Q: What is the target, and where does the binder sit on it?

A: The target is a Trm112p-like protein. A 66-residue helical minibinder lies against a site formed by the target's N-terminal helix, the loop after it, and a largely hydrophobic loop near the C-terminus. All structures and binding effects described here are predicted rather than measured.

Q: The target sequence is: MINKDLLEIVACPETLQPLTEADGALIARVNAAIAGRTLTNVGGERVTEPIEGGLLREDGQIVYPIRDGIPVLLVDEGIAVPAA

The starting binder is: SRVELAFLLNKLILEVEEEDEIEDAVDRFRRELKKSGFSKKKQRRLAKSLRKELKGNVRYLKRKSQ

How do they meet?

A: Mainly through binder helices 1 and 3. Binder L5, L9, L46 and L50, with F29 from helix 2, cover a patch made of target L6, I9 and V10. Binder I13, L14, N57 and L61 meet the target loop from I70 to L74, while binder R45 and K64 form salt bridges with target D5 and D68. Each round mutates the template, meaning the best design so far, and is judged against it.

Q: What happens in round 1, with L5→Q + I13→L + F29→L?

A: The variant is predicted to bind more weakly, so the template stays. Binder L5, I13 and F29 originally rest against target I9, P71 and L6, respectively. A polar glutamine and two reshaped side chains may cover these hydrophobic residues less well, but the variant cannot be placed reliably, so its contacts are unknown.

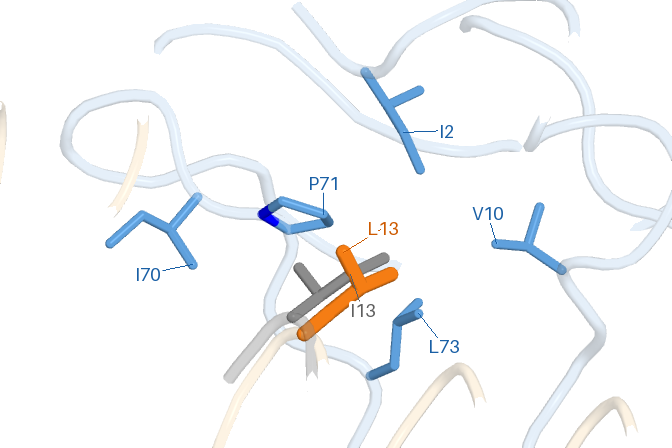
Binder I13→L near target V10, I70, P71 and L73, with the old side chain gray, the new one orange and target residues blue. The close-ups each come from a single predicted structure, whose polar contacts are dashed; the discussion ignores those that don't recur across predictions.

Q: And N10→L + S49→L?

A: The pair is predicted to be very damaging. In the template, binder N10 hydrogen-bonds to the backbone of target A11, and binder S49 to target D5. Leucine side chains can form neither bond, but with no dependable model of the complex, the blame cannot be assigned.

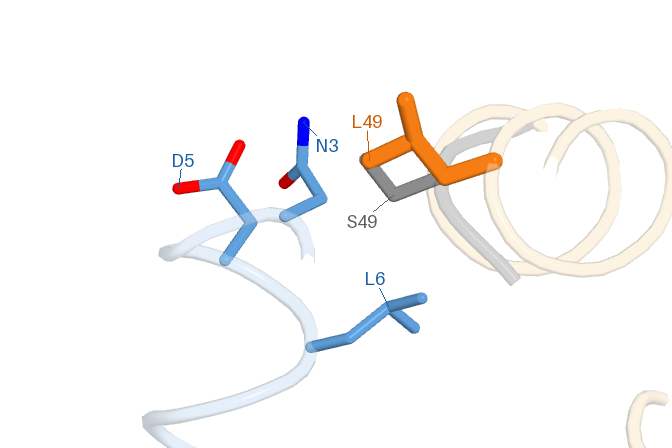
Binder S49→L beside target N3, D5 and L6.

Q: How does N10→G + L50→F + E53→D fare?

A: Predicted binding is far weaker, and the variant's position is uncertain. Glycine removes the side chain of binder N10. On helix 3, phenylalanine adds bulk where L50 meets target L6, and aspartate shortens E53, which reaches the backbone of target N3. Any of these could contribute.

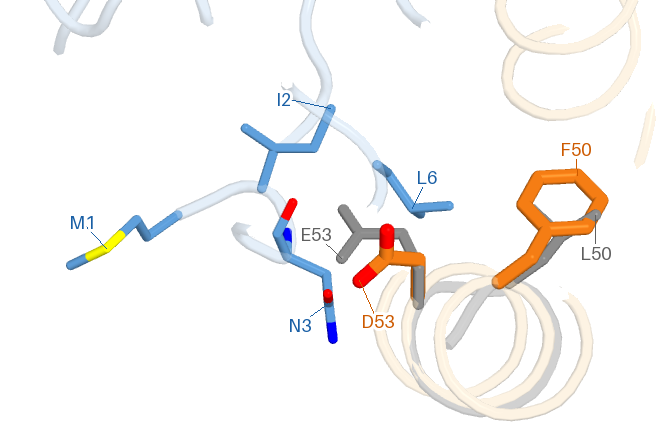
Binder E53→D + L50→F, laid onto the template's pose, near target M1, I2, N3 and L6.

Q: What about S49→L + N57→M?

A: The modelled interface improves greatly, and this becomes the template. Binder L49 gives up serine's hydrogen bond but lies against target N3, D5 and L6. Where binder N57 met only target I70, M57 also reaches V72 and L74; a flexible, nonpolar side chain plausibly suits that loop. The binder shifts, its K42 pairing with target D5 while its L5 leaves target I9. Since S49→L also appears in round 2, that loss now points toward N10→L.

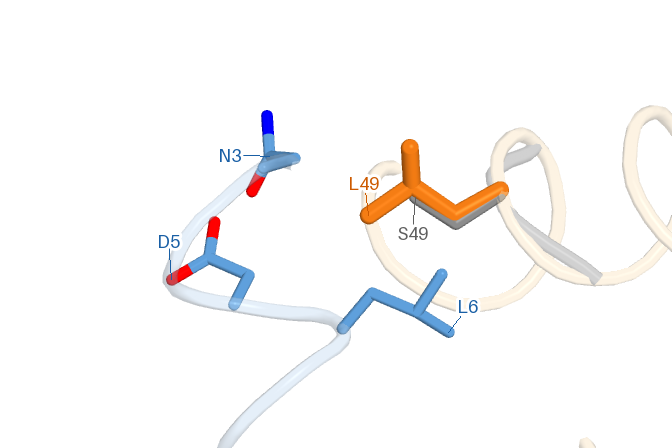
Binder S49→L near target N3, D5 and L6, with the old binder laid onto the new pose.

Q: What follows from N10→G + L49→A?

A: It is predicted to bind much more weakly, and no reliable arrangement emerges. In this template, binder N10 touches target P13, and binder L49 covers part of the target's N-terminus. Trimming both probably removes support from two helices at once.

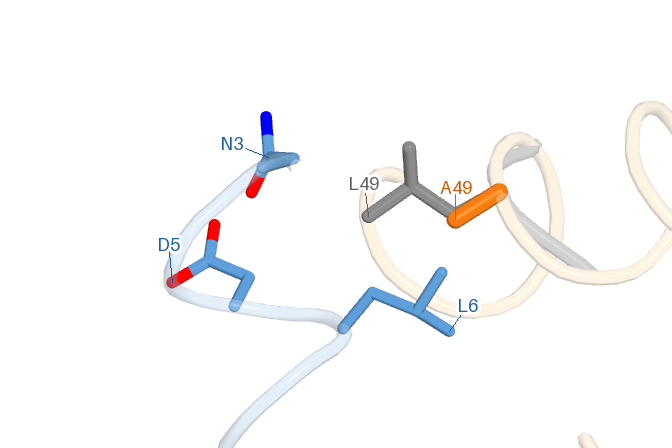
Binder L49→A, laid onto the template's pose, beside target N3, D5 and L6.

Q: Round 6 is E53→Y + L61→K. What is the result?

A: This design is predicted to bind more tightly, and both mutations carry forward. Since the shift, binder E53 sits against target P71. Tyrosine keeps that contact, adds target I70 and hydrogen-bonds to the P71 backbone. Binder position 61 only grazes target L74 before and after, so tyrosine is the likelier contributor, offering a ring for the nonpolar loop and a hydroxyl for its backbone.

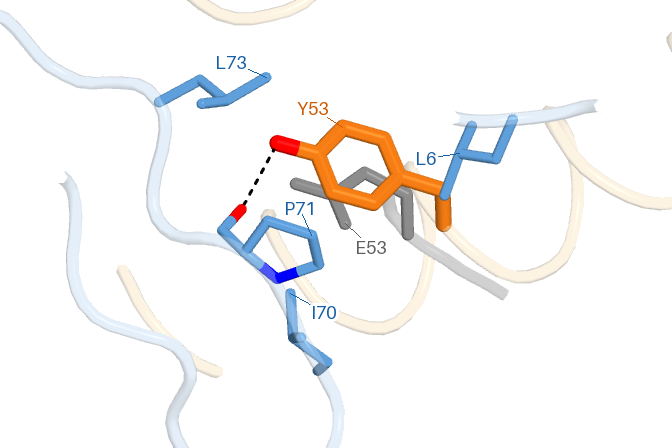
Binder E53→Y among target L6, I70, P71 and L73.

Q: And G56→S + K61→S?

A: The modelled interface deteriorates sharply. Both positions are on helix 3: S56 rests on target I70, which glycine only brushed, and S61 loses lysine's marginal contact with target L74. These small differences do not explain so large a loss.

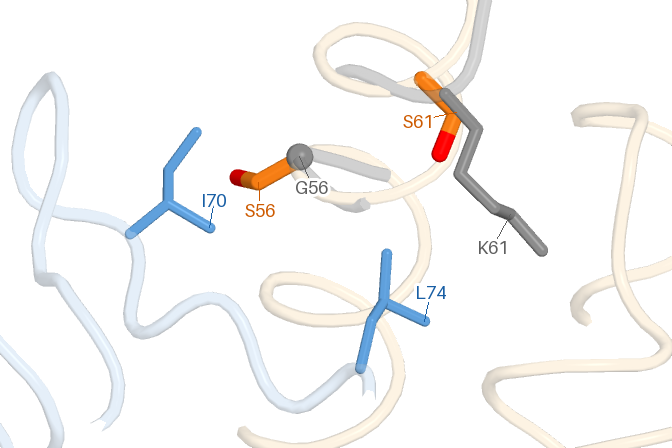
Binder G56→S + K61→S near target I70 and L74.

Q: What does V3→L + E4→G + N10→L do?

A: It is predicted to be severely damaging. Binder N10 now hydrogen-bonds to the backbone of target C12; leucine loses that bond while still touching target P13. Binder position 3 continues to skim target L16, and position 4 has no lasting contact, although glycine could loosen helix 1. N10→L is again a suspect, without being isolated.

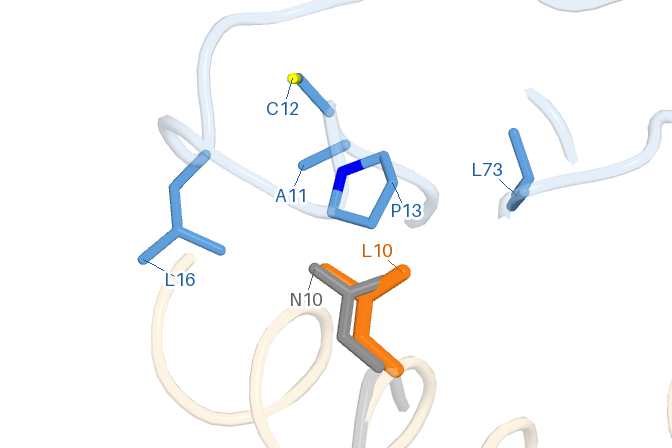
Binder N10→L beside target A11, C12, P13, L16 and L73.

Q: How about F29→N + L49→Q?

A: The pair is predicted to be tolerated, with no gain, so the template stays. Binder position 29 loses its contact with target I9, but binder L5 and F38 move onto that residue, perhaps compensating. Binder Q49 touches target N3 and L6 instead of N3 and D5, suggesting that a long polar side chain can serve here.

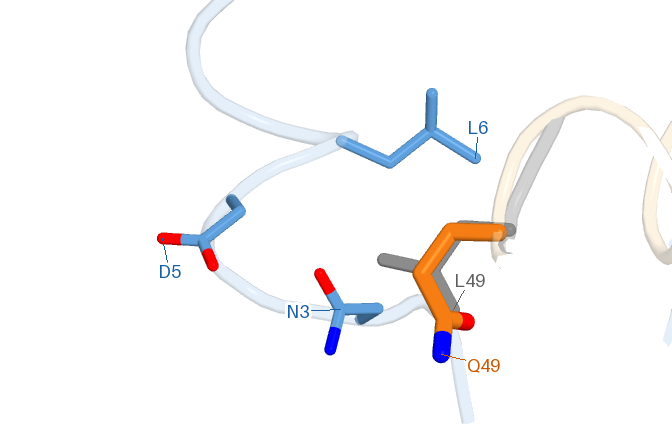
Binder L49→Q near target N3, D5 and L6.

Q: And N10→Q + K55→R?

A: Predicted binding is about the same, and neither is kept. Binder Q10 stays against target P13 and hydrogen-bonds to its backbone instead of that of C12, apparently an even exchange. Binder position 55 makes no steady contact with either side chain.

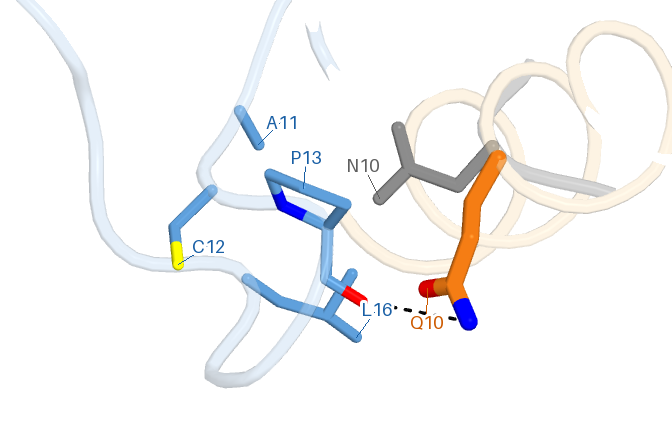
Binder N10→Q beside target A11, C12, P13 and L16.

Q: What comes of N10→D + F29→V + Y60→E?

A: Weaker binding is predicted. Binder D10 keeps target P13 but loses the backbone bond, and V29 no longer reaches target I9. On helix 3, Y60 lies against target R67, V72 and E77 and hydrogen-bonds to E77; glutamate retains only V72. Binder R63 also loses its salt bridge to target D68. Extra negative charge may be unwelcome beside these acidic residues.

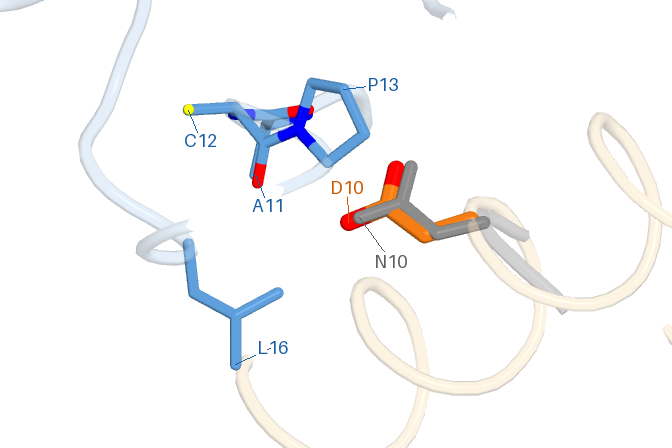
Binder N10→D near target A11, C12, P13 and L16.

Q: Round 12 is L49→A + Y53→E. How does it compare?

A: The modelled interface deteriorates greatly. Binder position 53 gives up target I70 and P71, including the backbone bond, and settles on target I2, N3 and L6, as in the starting design. Binder A49 touches target N3 and L6 but not D5. The binder shifts, and its N10 loses target C12 and P13. This fits a role for tyrosine in holding the binder against the loop, though alanine may share the blame.

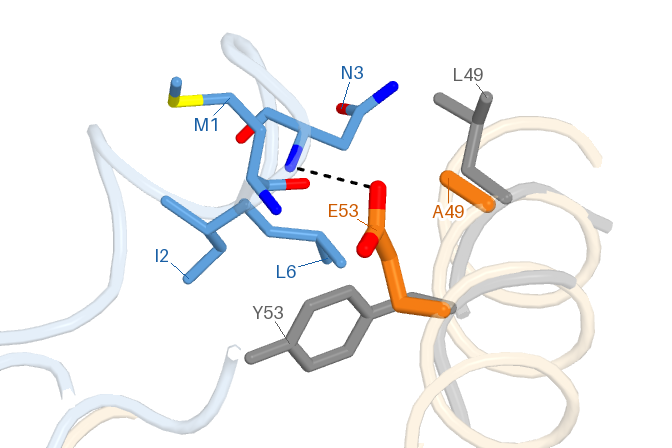
Binder Y53→E + L49→A near target M1, I2, N3 and L6, with the old binder laid onto the new pose.

Q: What about L49→N + R63→V?

A: It is predicted to bind more weakly. Binder N49 gains a hydrogen bond to target N3 but leaves D5, and valine cannot replace the salt bridge from binder R63 to target D68. Binder K42 also loses its bridges to target D5 and E8, so reduced charge pairing is a plausible cause.

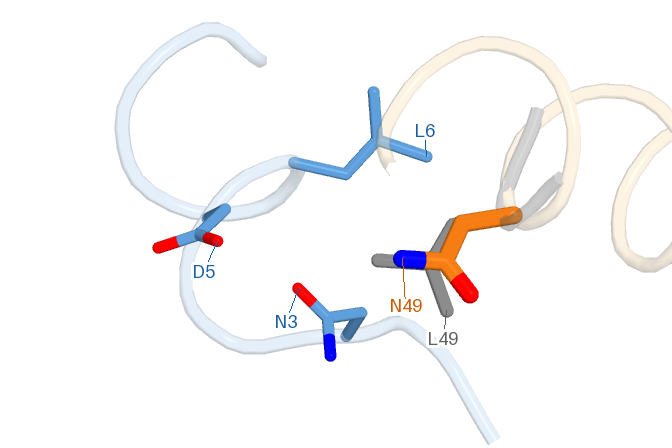
Binder L49→N beside target N3, D5 and L6.

Q: And N10→V + F29→L + G37→S?

A: The combination is predicted to be advantageous and becomes the template. Binder V10 rests on target P13 without the bond to C12, so that bond appears dispensable. Binder L29 leaves target I9, as does binder L9, and loop position 37 has no steady contact before or after. Meanwhile, binder R2 and L5 settle on target I9, and R2 gains a salt bridge to target E8. The benefit may come from this rearrangement, but no single mutation can be credited.

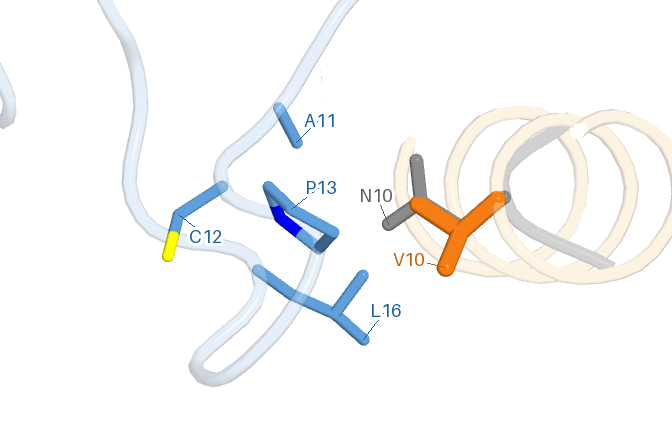
Binder N10→V near target A11, C12, P13 and L16.

Q: What happens with F7→A + K52→R?

A: The modelled interface is about as good as before, and the template stays. Binder F7 leans on target L16, which alanine hardly reaches, while binder position 52 has no stable contact either way. The L16 contact seems to contribute little.

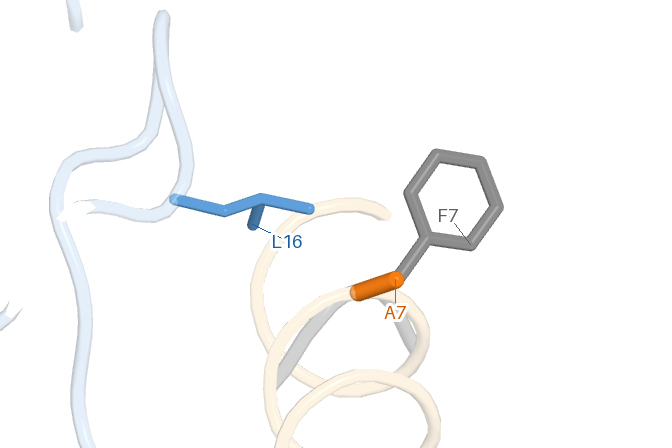
Binder F7→A beside target L16.

Q: And E4→G + K41→A?

A: Both together are predicted to be tolerated, without benefit, and are not kept. Neither position, on binder helices 1 and 3, engages the target before or after. That makes E4→G a less likely cause of the loss in round 8.

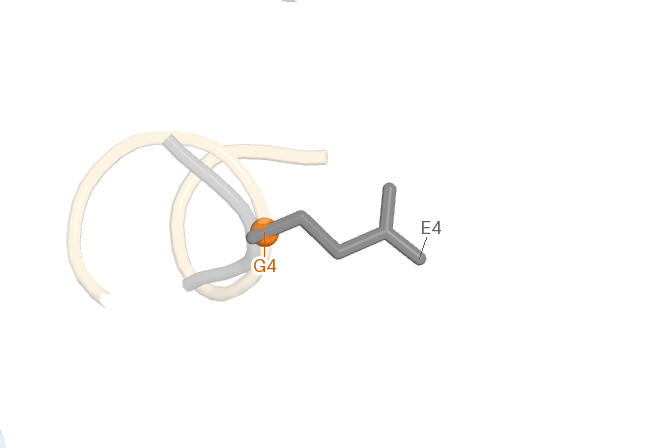
Binder E4→G, with no target residue close enough to draw.

Q: Which design is best overall?

A: The round 14 template, which is predicted to bind far more tightly than the start, with a confidently modelled interface. It carries N10→V + F29→L + G37→S + S49→L + E53→Y + N57→M + L61→K.

Its sequence is: SRVELAFLLVKLILEVEEEDEIEDAVDRLRRELKKSSFSKKKQRRLAKLLRKYLKGMVRYKKRKSQ

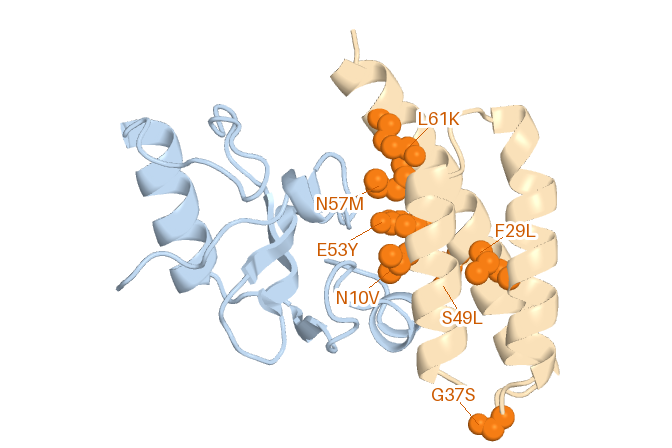
The whole final complex, with the target pale blue, the binder pale orange and side chains that differ from the start as orange spheres.

Q: What does this target want from a binder?

A: Because the mutations come in groups, individual preferences are inferences. The predictions favor large side chains on binder helix 3 against the target's I70 to L74 loop: tyrosine at 53 for packing and a backbone hydrogen bond, methionine at 57 for nonpolar reach, and tyrosine at 60, which also bonds to target E77. Hydrophobic binder L5, F38, L46 and L50 cover target I9, and leucine or glutamine suits binder position 49 beside target N3. Around these, positive residues meet the target's acids: binder R2, K42 and R45 at the D5 and E8 patch, R63 at D68, and K64 at E45 and E77.

Binder position 10, facing target P13, accepts valine, asparagine or glutamine, while the rings of binder F7 and F29 appear dispensable. The predictions disfavor combinations that put glycine, leucine or aspartate at 10, alanine or asparagine at 49, acids at 53 or 60, valine at 63, or serines at both 56 and 61.